The target is a ChrR-like cupin domain-containing protein from Pedobacter ginsenosidimutans.

Target sequence: MKYQHIKPEDFIWMESEIGIQTARFSDFGVIMSVVRGKKGTTSKSHSHSEGSYIFIVSGKVKIDEFILEPGTAGACRPGAGHYQQTFLEDSEYIVCRSAKDSITLEEV

Starting nanobody, numbered sequentially along the chain: QVQLQESGGGLVQAGGSLRLSCAVSGSIGSSYNVGWYRQAPGKQREFVASIDFDGFKIYRDSVKGRFTISRDNAKNTVYLQMNSLKPEDTAVYYCNAKLYKRGRGPTKTDYWGQGTQVTVSS

Structure prediction before any mutation:
């Protein structure tokens, strides 16, 4: 099939951490994740071996000292170290990364 | 509803290997994530490795290269091959399943096994 799509009502979601839900689409050498977080949730600090791009769809997300609002695009360079995110509002964002990415969780 | 059964723990000398198994049963569907966590006495439970339904793997930094997570969907079983074991790996190992479901809701999607002891002697 040349073109495929899934409507939002057909997404399947997993609660990856308390207050954070993720829907994954992982074909074609690219992983696209739709992430939803509840206001007040802080995720665990982690890093990526590959680069990623993030786009804020709704809400307000703090990544380290930066506050990201809807329409903001961001990038995390390969090996850029660990970062932490906090959902300042109920928020949704999209993140895209290589299927070759590996995630390690900070020991500290 | 969903049940997880760990096996394969035991006593092993440093440098040795063990293979843990997590058998998943019940009304689980086809889309679920399985993770291994461990807890040593007096410490908080910590993430070790996970594998998603599409085969994507995540490892704790300290085990990457020594531990390998894999899954056999036909048997609904996830394995953790632990090589080059160190005394620091001594812990109770728990498997965890997180299920994907349509929509958002209060339905429980996070399930834990009872744990299996791994002891690595020097």
């Amino acid at each position: 099939m040349k073109y495929q799509h899934i409507k939002p009502e057909d997404f399947i979601w997993m609660e990856s951490e308390i207050g954070i839900q993720t829907a994954r689409f992982s074909d074609f050498g690219v992983i696209m994740s739709v992430v939803r977080g509840k206001k007040g949730t802080t995720s665990k600090s982690h890093s990526h071996s590959e680069g990623s791009y993030i786009f804020i769809v709704s809400g307000k997300v703090k990544i380290d000292e930066f506050i990201l609002e809807p329409g903001t695009a961001g990038a995390c360079r390969p090996g850029a170290g660990h970062y932490q995110q906090t959902f300042l509002e109920d928020s949704e964002y999209i993140v895209c990364r290589s299927a070759k990415d590996s995630i390690t969780l900070e020991e500290v | 509803q969903v049940q997880l059964q760990e096996s394969g723990g035991g006593l092993v000398q440093a440098g040795g290997s063990l293979r843990l198994s997590c058998a998943v049963s019940g009304s689980i569907g086809s889309s679920y994530n399985v993770g291994w966590y461990r807890q040593a006495p007096g410490k908080q439970r910590e993430f070790v490795a996970s594998i998603d339904f599409d085969g994507f793997k995540i490892y704790r930094d300290s085990v990457k290269g020594r531990f390998t997570i894999s899954r056999d969907n036909a048997k609904n079983t996830v394995y953790l091959q632990m090589n080059s074991l160190k005394p620091e790996d001594t812990a109770v190992y728990y498997c965890n399943a997180k299920l994907y479901k349509r929509g958002r809701g209060p339905t429980k999607t996070d399930y834990w096994g009872q744990g299996t002891q791994v002891t690595v002697s020097s």

Plausible as they may be, all the structures and binding effects below are computed, not measured.

Once D54N+K98R+Y100R is made in the starting nanobody, our first template, it is predicted to bind more loosely. In the template, CDR2's Asp54 forms a salt bridge with target Arg24 and a hydrogen bond with target Ser26. In CDR3, Lys98 rests on target Met14, and Tyr100 on target Ile12, Trp13 and Met14. The mutant has no reliable pose, so its contacts are unknown. Removing a paired charge or putting arginine on a hydrophobic patch could each be costly.

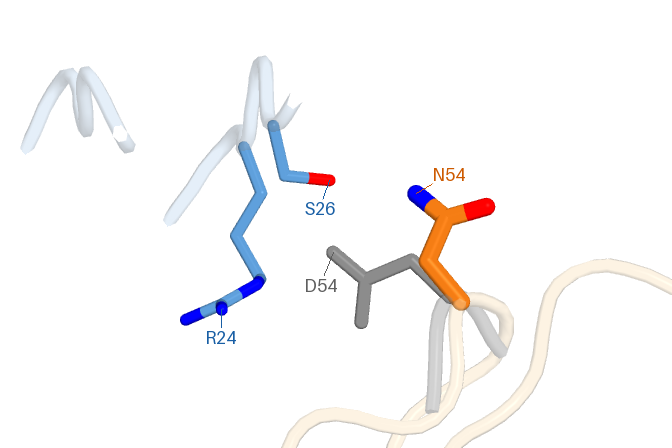
D54N by target Arg24 and Ser26, overlaid on the template's pose, with the old side chain gray, the new one orange and target residues blue. Here and below, any dashes link polar atoms that lie close in one sampled model; the discussion ignores those that don't recur across predictions.

With Y100D alone, the binder's predicted hold on the target loosens. Again no dependable pose emerges. A short, charged aspartate is probably a poor substitute for a ring lying across target Ile12, Trp13 and Met14.

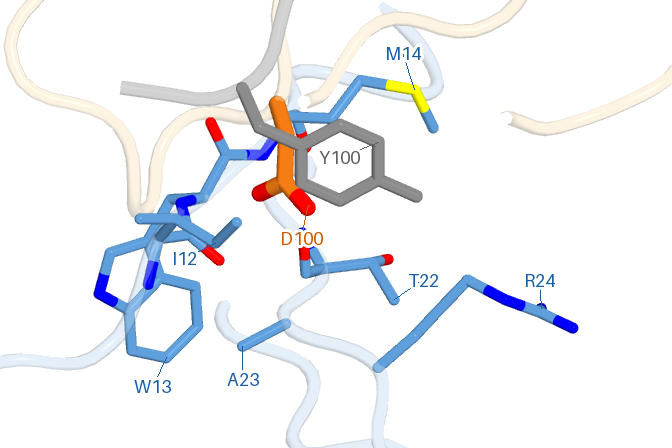
Y100D overlaid on the template's pose, near target Ile12, Trp13 and Met14.

Predicted affinity after Y100V is reduced, and the pose is uncertain. Valine is hydrophobic but small, so this position seems to need tyrosine's reach or flat surface, not just an uncharged side chain.

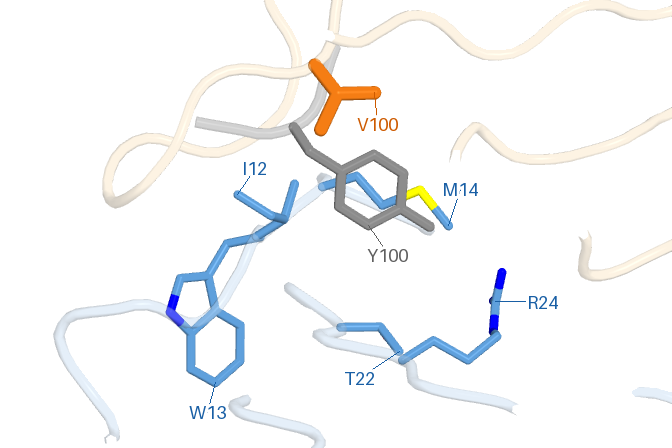
Y100V near target Ile12, Trp13 and Met14.

The F56L+K57T+R102K mutant's computed affinity is far higher than the template's. In CDR2, Leu56 keeps phenylalanine's packing on target Arg24, Asp101 and Ile103 but lets go of Ile31. Binder Lys57 had no steady partner, whereas Thr57 hydrogen-bonds to target Ser102 and pairs its backbone with target Ile103. Threonine favors extended strands, which may help this pairing.

In CDR3, Lys102 gives up arginine's bonds to target Glu9 and Asp10 and lies against Asp10 and Ile12, while neighboring Gly103 gains backbone bonds to target Glu9 and Phe11. The added backbone pairing may explain the gain, though no single swap can be credited. This mutant becomes the template.

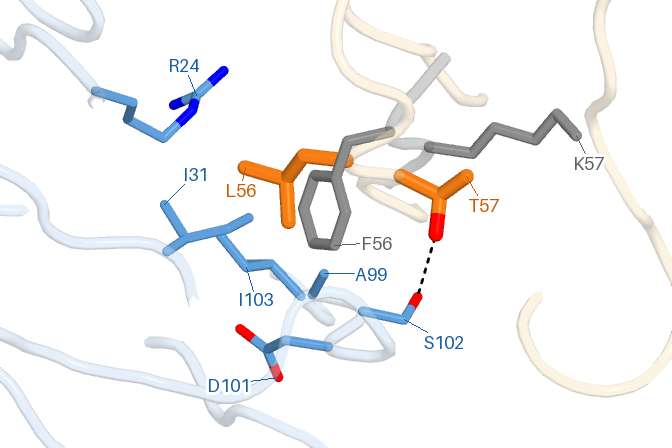
F56L+K57T beside target Arg24, Ile31, Asp101, Ser102 and Ile103.

Introducing I58P sharply lowers predicted affinity. CDR2's Ile58 sits against target Ile103 and Leu105, between binder residues 57 and 59, which both pair with the target's backbone. The mutant cannot be placed reliably, but proline would be expected to distort this strand and reduce its hydrophobic contact.

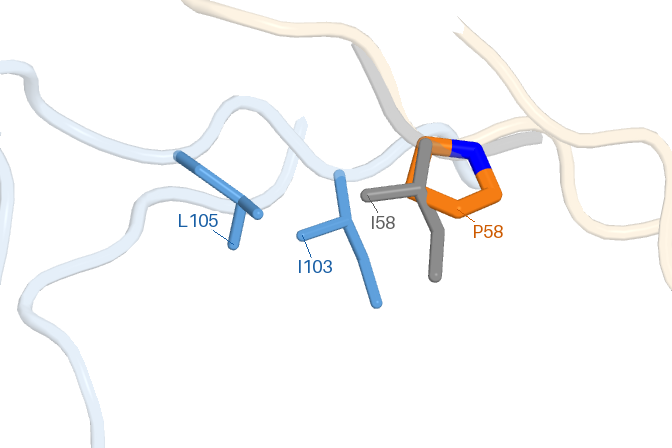
I58P overlaid on the template's pose, beside target Ile103 and Leu105.

The expectation is that F53A+Y59W+P106A greatly weakens binding. Trp59 preserves tyrosine's backbone bonds to target Ile103 and Leu105. However, Ala53 in CDR2 loses phenylalanine's contact with target Ile12 and Met14, and Ala106 in CDR3 only grazes the target where proline lay against Trp13, Met14 and Gln21. Binder Asp54 also loses its salt bridge to target Arg24. Thinner cover over the hydrophobic patch is a likely contributor.

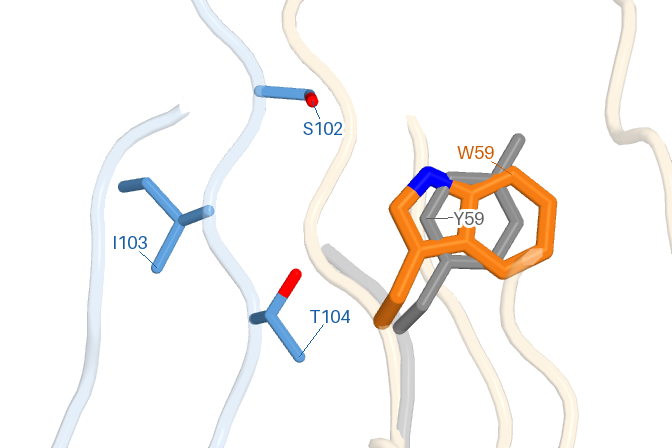
Y59W beside target Ser102, Ile103 and Thr104.

Once S31R+T57R+G103Y is in place, the binder is modelled to bind far more loosely. Arg31 in CDR1 adds contact, reaching target Ile12 and the backbone of Arg24. But Arg57 loses threonine's hydrogen bonds to target Ser102, and Tyr103 loses glycine's backbone bonds to target Glu9 and Phe11. Glycine may permit a close approach that a bulky residue cannot.

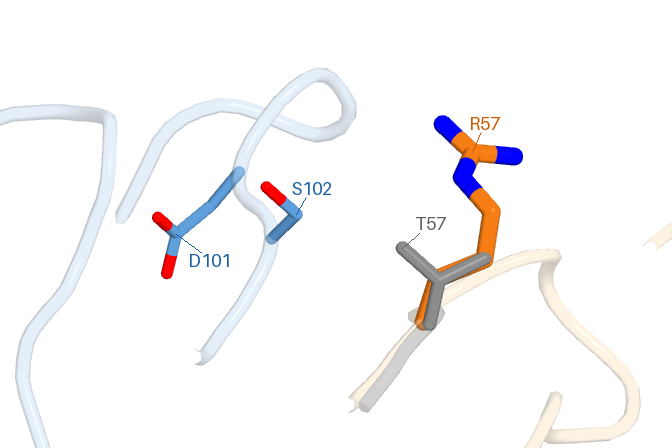
T57R near target Asp101 and Ser102.

With D52I+Y59N+K102T, the predicted hold loosens greatly. The swaps remove CDR2 Asp52's salt bridge to target Arg24, alter the binder's paired strand at 59, and shorten the Lys102 side chain that lay on target Asp10 and Ile12. With no trustworthy pose, the cause remains open.

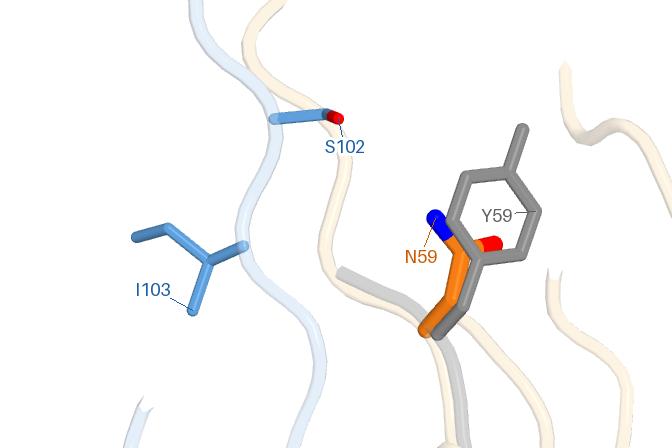
Y59N near target Ser102 and Ile103.

Computed affinity after N33Y+L56I+Y59F is much reduced. Tyr33 in CDR1 presses on target Met14, which asparagine only brushed, but the pose shifts. Ile56 meets target Ile31 instead of Arg24, Asp101 and Ile103, and Phe59 loses the backbone pairing. Even conservative swaps like these last two can accompany a displaced interface.

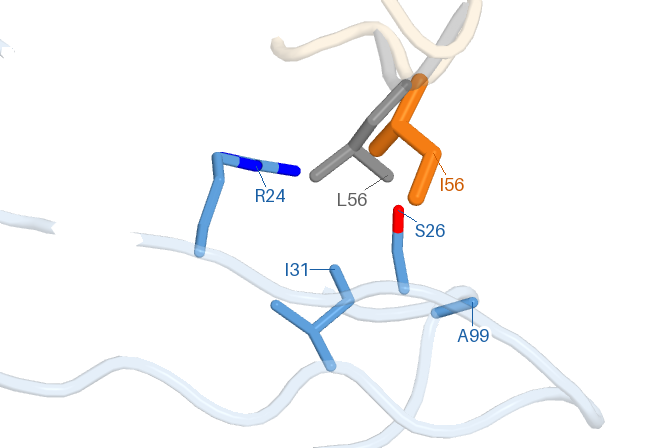
L56I near target Arg24, Ser26 and Ile31, with the old binder overlaid on the new pose.

The S31D+F53Y+Y59L mutant's predicted affinity is far lower than the template's. Asp31 settles against target Ile12, and Leu59 retains the backbone pairing. Tyr53 hydrogen-bonds to the backbone of target Arg24 but abandons Ile12 and Met14, while binder Thr57 loses its bonds to target Ser102. The new polar contact apparently does not repay these losses.

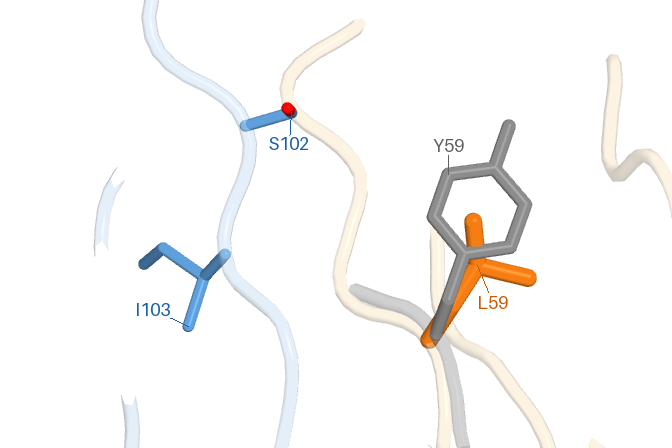
Y59L near target Ser102 and Ile103.

Introducing D52F raises predicted affinity. The binder trades aspartate's salt bridge with target Arg24 for a ring that lies against target Met14, Ser16 and Arg24. Binder Phe47 and Ser50 also begin to engage target Glu17. Exposed salt bridges often contribute little because water competes for both charges, so filling this space is plausibly worth more. The mutant becomes the template.

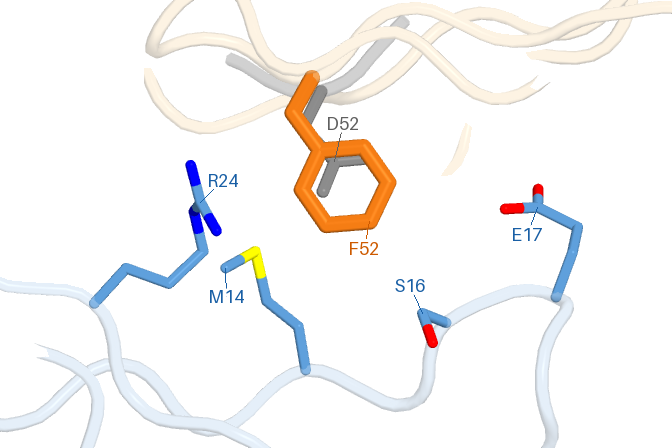
D52F among target Met14, Ser16, Glu17 and Arg24.

The expectation is that K102R+G103Y+R104G weakens binding considerably. In the template, this CDR3 stretch runs along target Asp10, Phe11 and Ile12, and Arg104 makes a backbone hydrogen bond with target Arg36. The mutant's pose is unresolved. G103Y has now appeared in two weaker mutants, making it a suspect, though it is never tested alone.

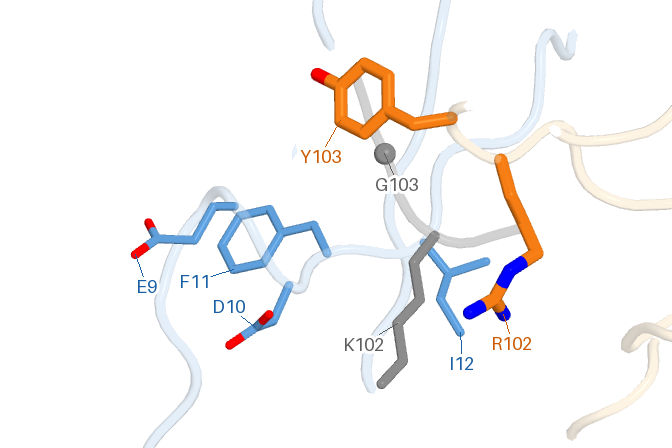
K102R+G103Y beside target Glu9, Asp10, Phe11 and Ile12.

Once F52Y+K102R+K108Y is made, the binder is predicted to bind more tightly. Tyr52 keeps the ring against target Met14 and Arg24 and adds a hydrogen bond to target Glu17, whose carboxylate suits a hydroxyl donor. Arg102 rests on target Asp10 and Ile12 as lysine did, and CDR3 position 108 has no steady contact either way. The Glu17 bond is the likeliest explanation, although it is not isolated. This mutant becomes the template.

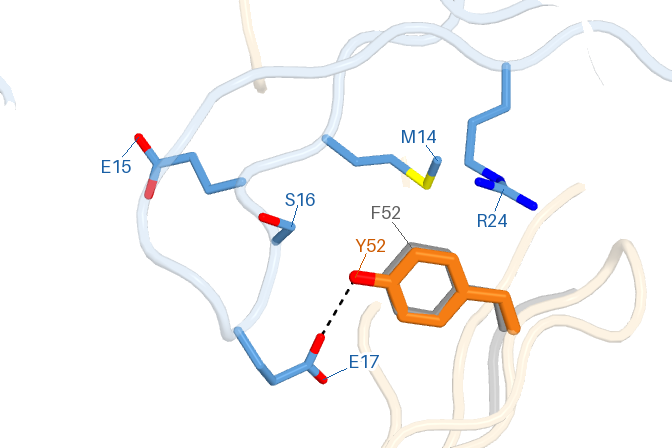
F52Y among target Met14, Glu15, Ser16, Glu17 and Arg24.

With I58L+Y59S+R102H, the modelled hold loosens markedly. Ser59 keeps the backbone pairing, and His102 keeps arginine's packing while adding a bond to the backbone of target Asp10. Leu58, however, touches only target Ile103, where isoleucine also reached Glu17 and Leu105. Binder Phe47, Ser50 and Tyr52 lose their contacts with target Glu17 too, which may account for much of the drop.

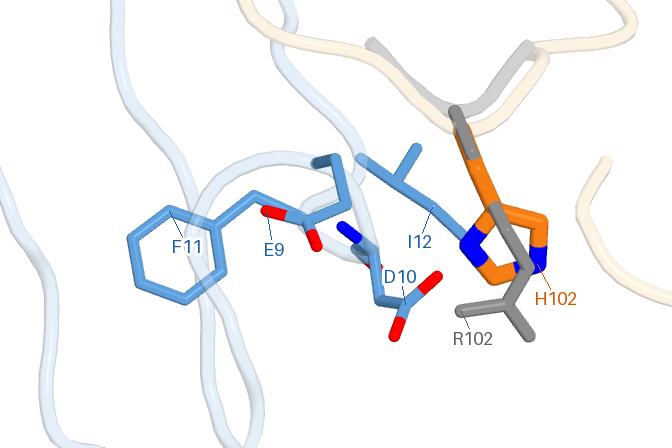
R102H beside target Glu9, Asp10, Phe11 and Ile12.

Predicted affinity after R104H is essentially unchanged. Histidine keeps the packing on target Pro8 and Glu9 and the backbone bond to target Arg36. Arginine's salt bridge to Glu9 disappears, while binder Arg102 gains one with target Asp10, perhaps compensating. The template keeps Arg104.

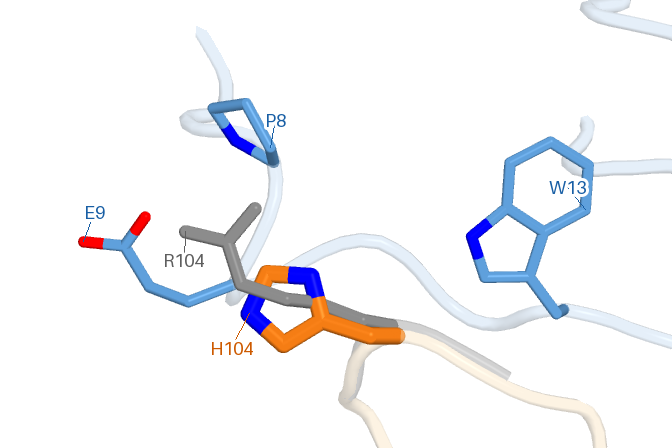
R104H near target Pro8, Glu9 and Trp13.

The G29A mutant's computed affinity is lower than the template's. This CDR1 position makes no steady target contact as either residue, yet binder Phe47, Ser50 and Tyr52 lose their contacts with target Glu17. Local contacts do not explain this, though a change in loop shape might.

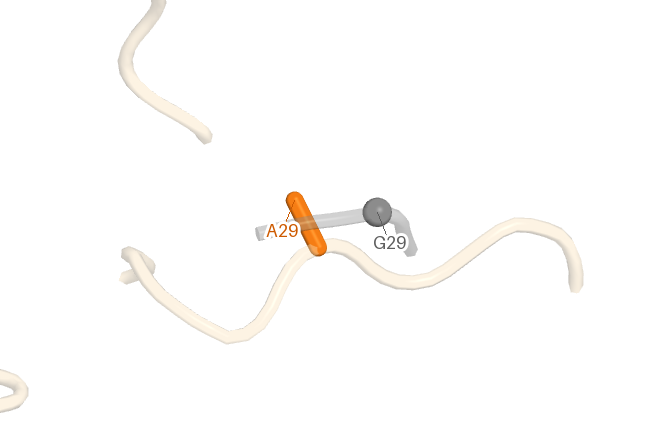
G29A, with no target residue close enough to be drawn.

The best design overall is therefore the template reached with F52Y+K102R+K108Y. It differs from the start by D52Y+F56L+K57T+K108Y and is predicted to bind far more tightly, with a confidently modelled interface.

Final sequence: QVQLQESGGGLVQAGGSLRLSCAVSGSIGSSYNVGWYRQAPGKQREFVASIYFDGLTIYRDSVKGRFTISRDNAKNTVYLQMNSLKPEDTAVYYCNAKLYKRGRGPTYTDYWGQGTQVTVSS

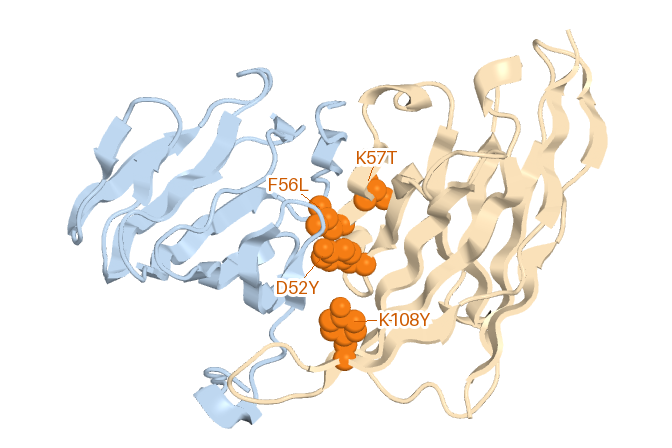
The whole final complex, with the target pale blue, the binder pale orange and side chains that differ from the start as orange spheres.

The predictions favor a binder whose residues 57 to 59 pair with the target's Ser102 to Leu105 stretch. That means a small hydrogen-bonding threonine at 57 and a hydrophobic, branched isoleucine at 58, flanked by Leu56 and Tyr59. Binder position 52 favors an aromatic ring between target Met14 and Arg24, apparently best with a hydroxyl for Glu17, while binder Asp54 supplies the charge partner for Arg24.

The target's Ile12, Trp13 and Met14 patch favors broad ring cover, provided by binder Tyr100, Phe53 and Pro106. Binder Gly103 pairs with the target's backbone at Glu9 and Phe11, and its neighbors are more forgiving: lysine or arginine fits at 102, and arginine or histidine at 104.

The predictions argue against proline at binder position 58, small or charged residues at 100, and alanine at 29. Bulk at 103 and replacements for Phe53 or Tyr59 also look risky, although these are seen only in combination with other swaps.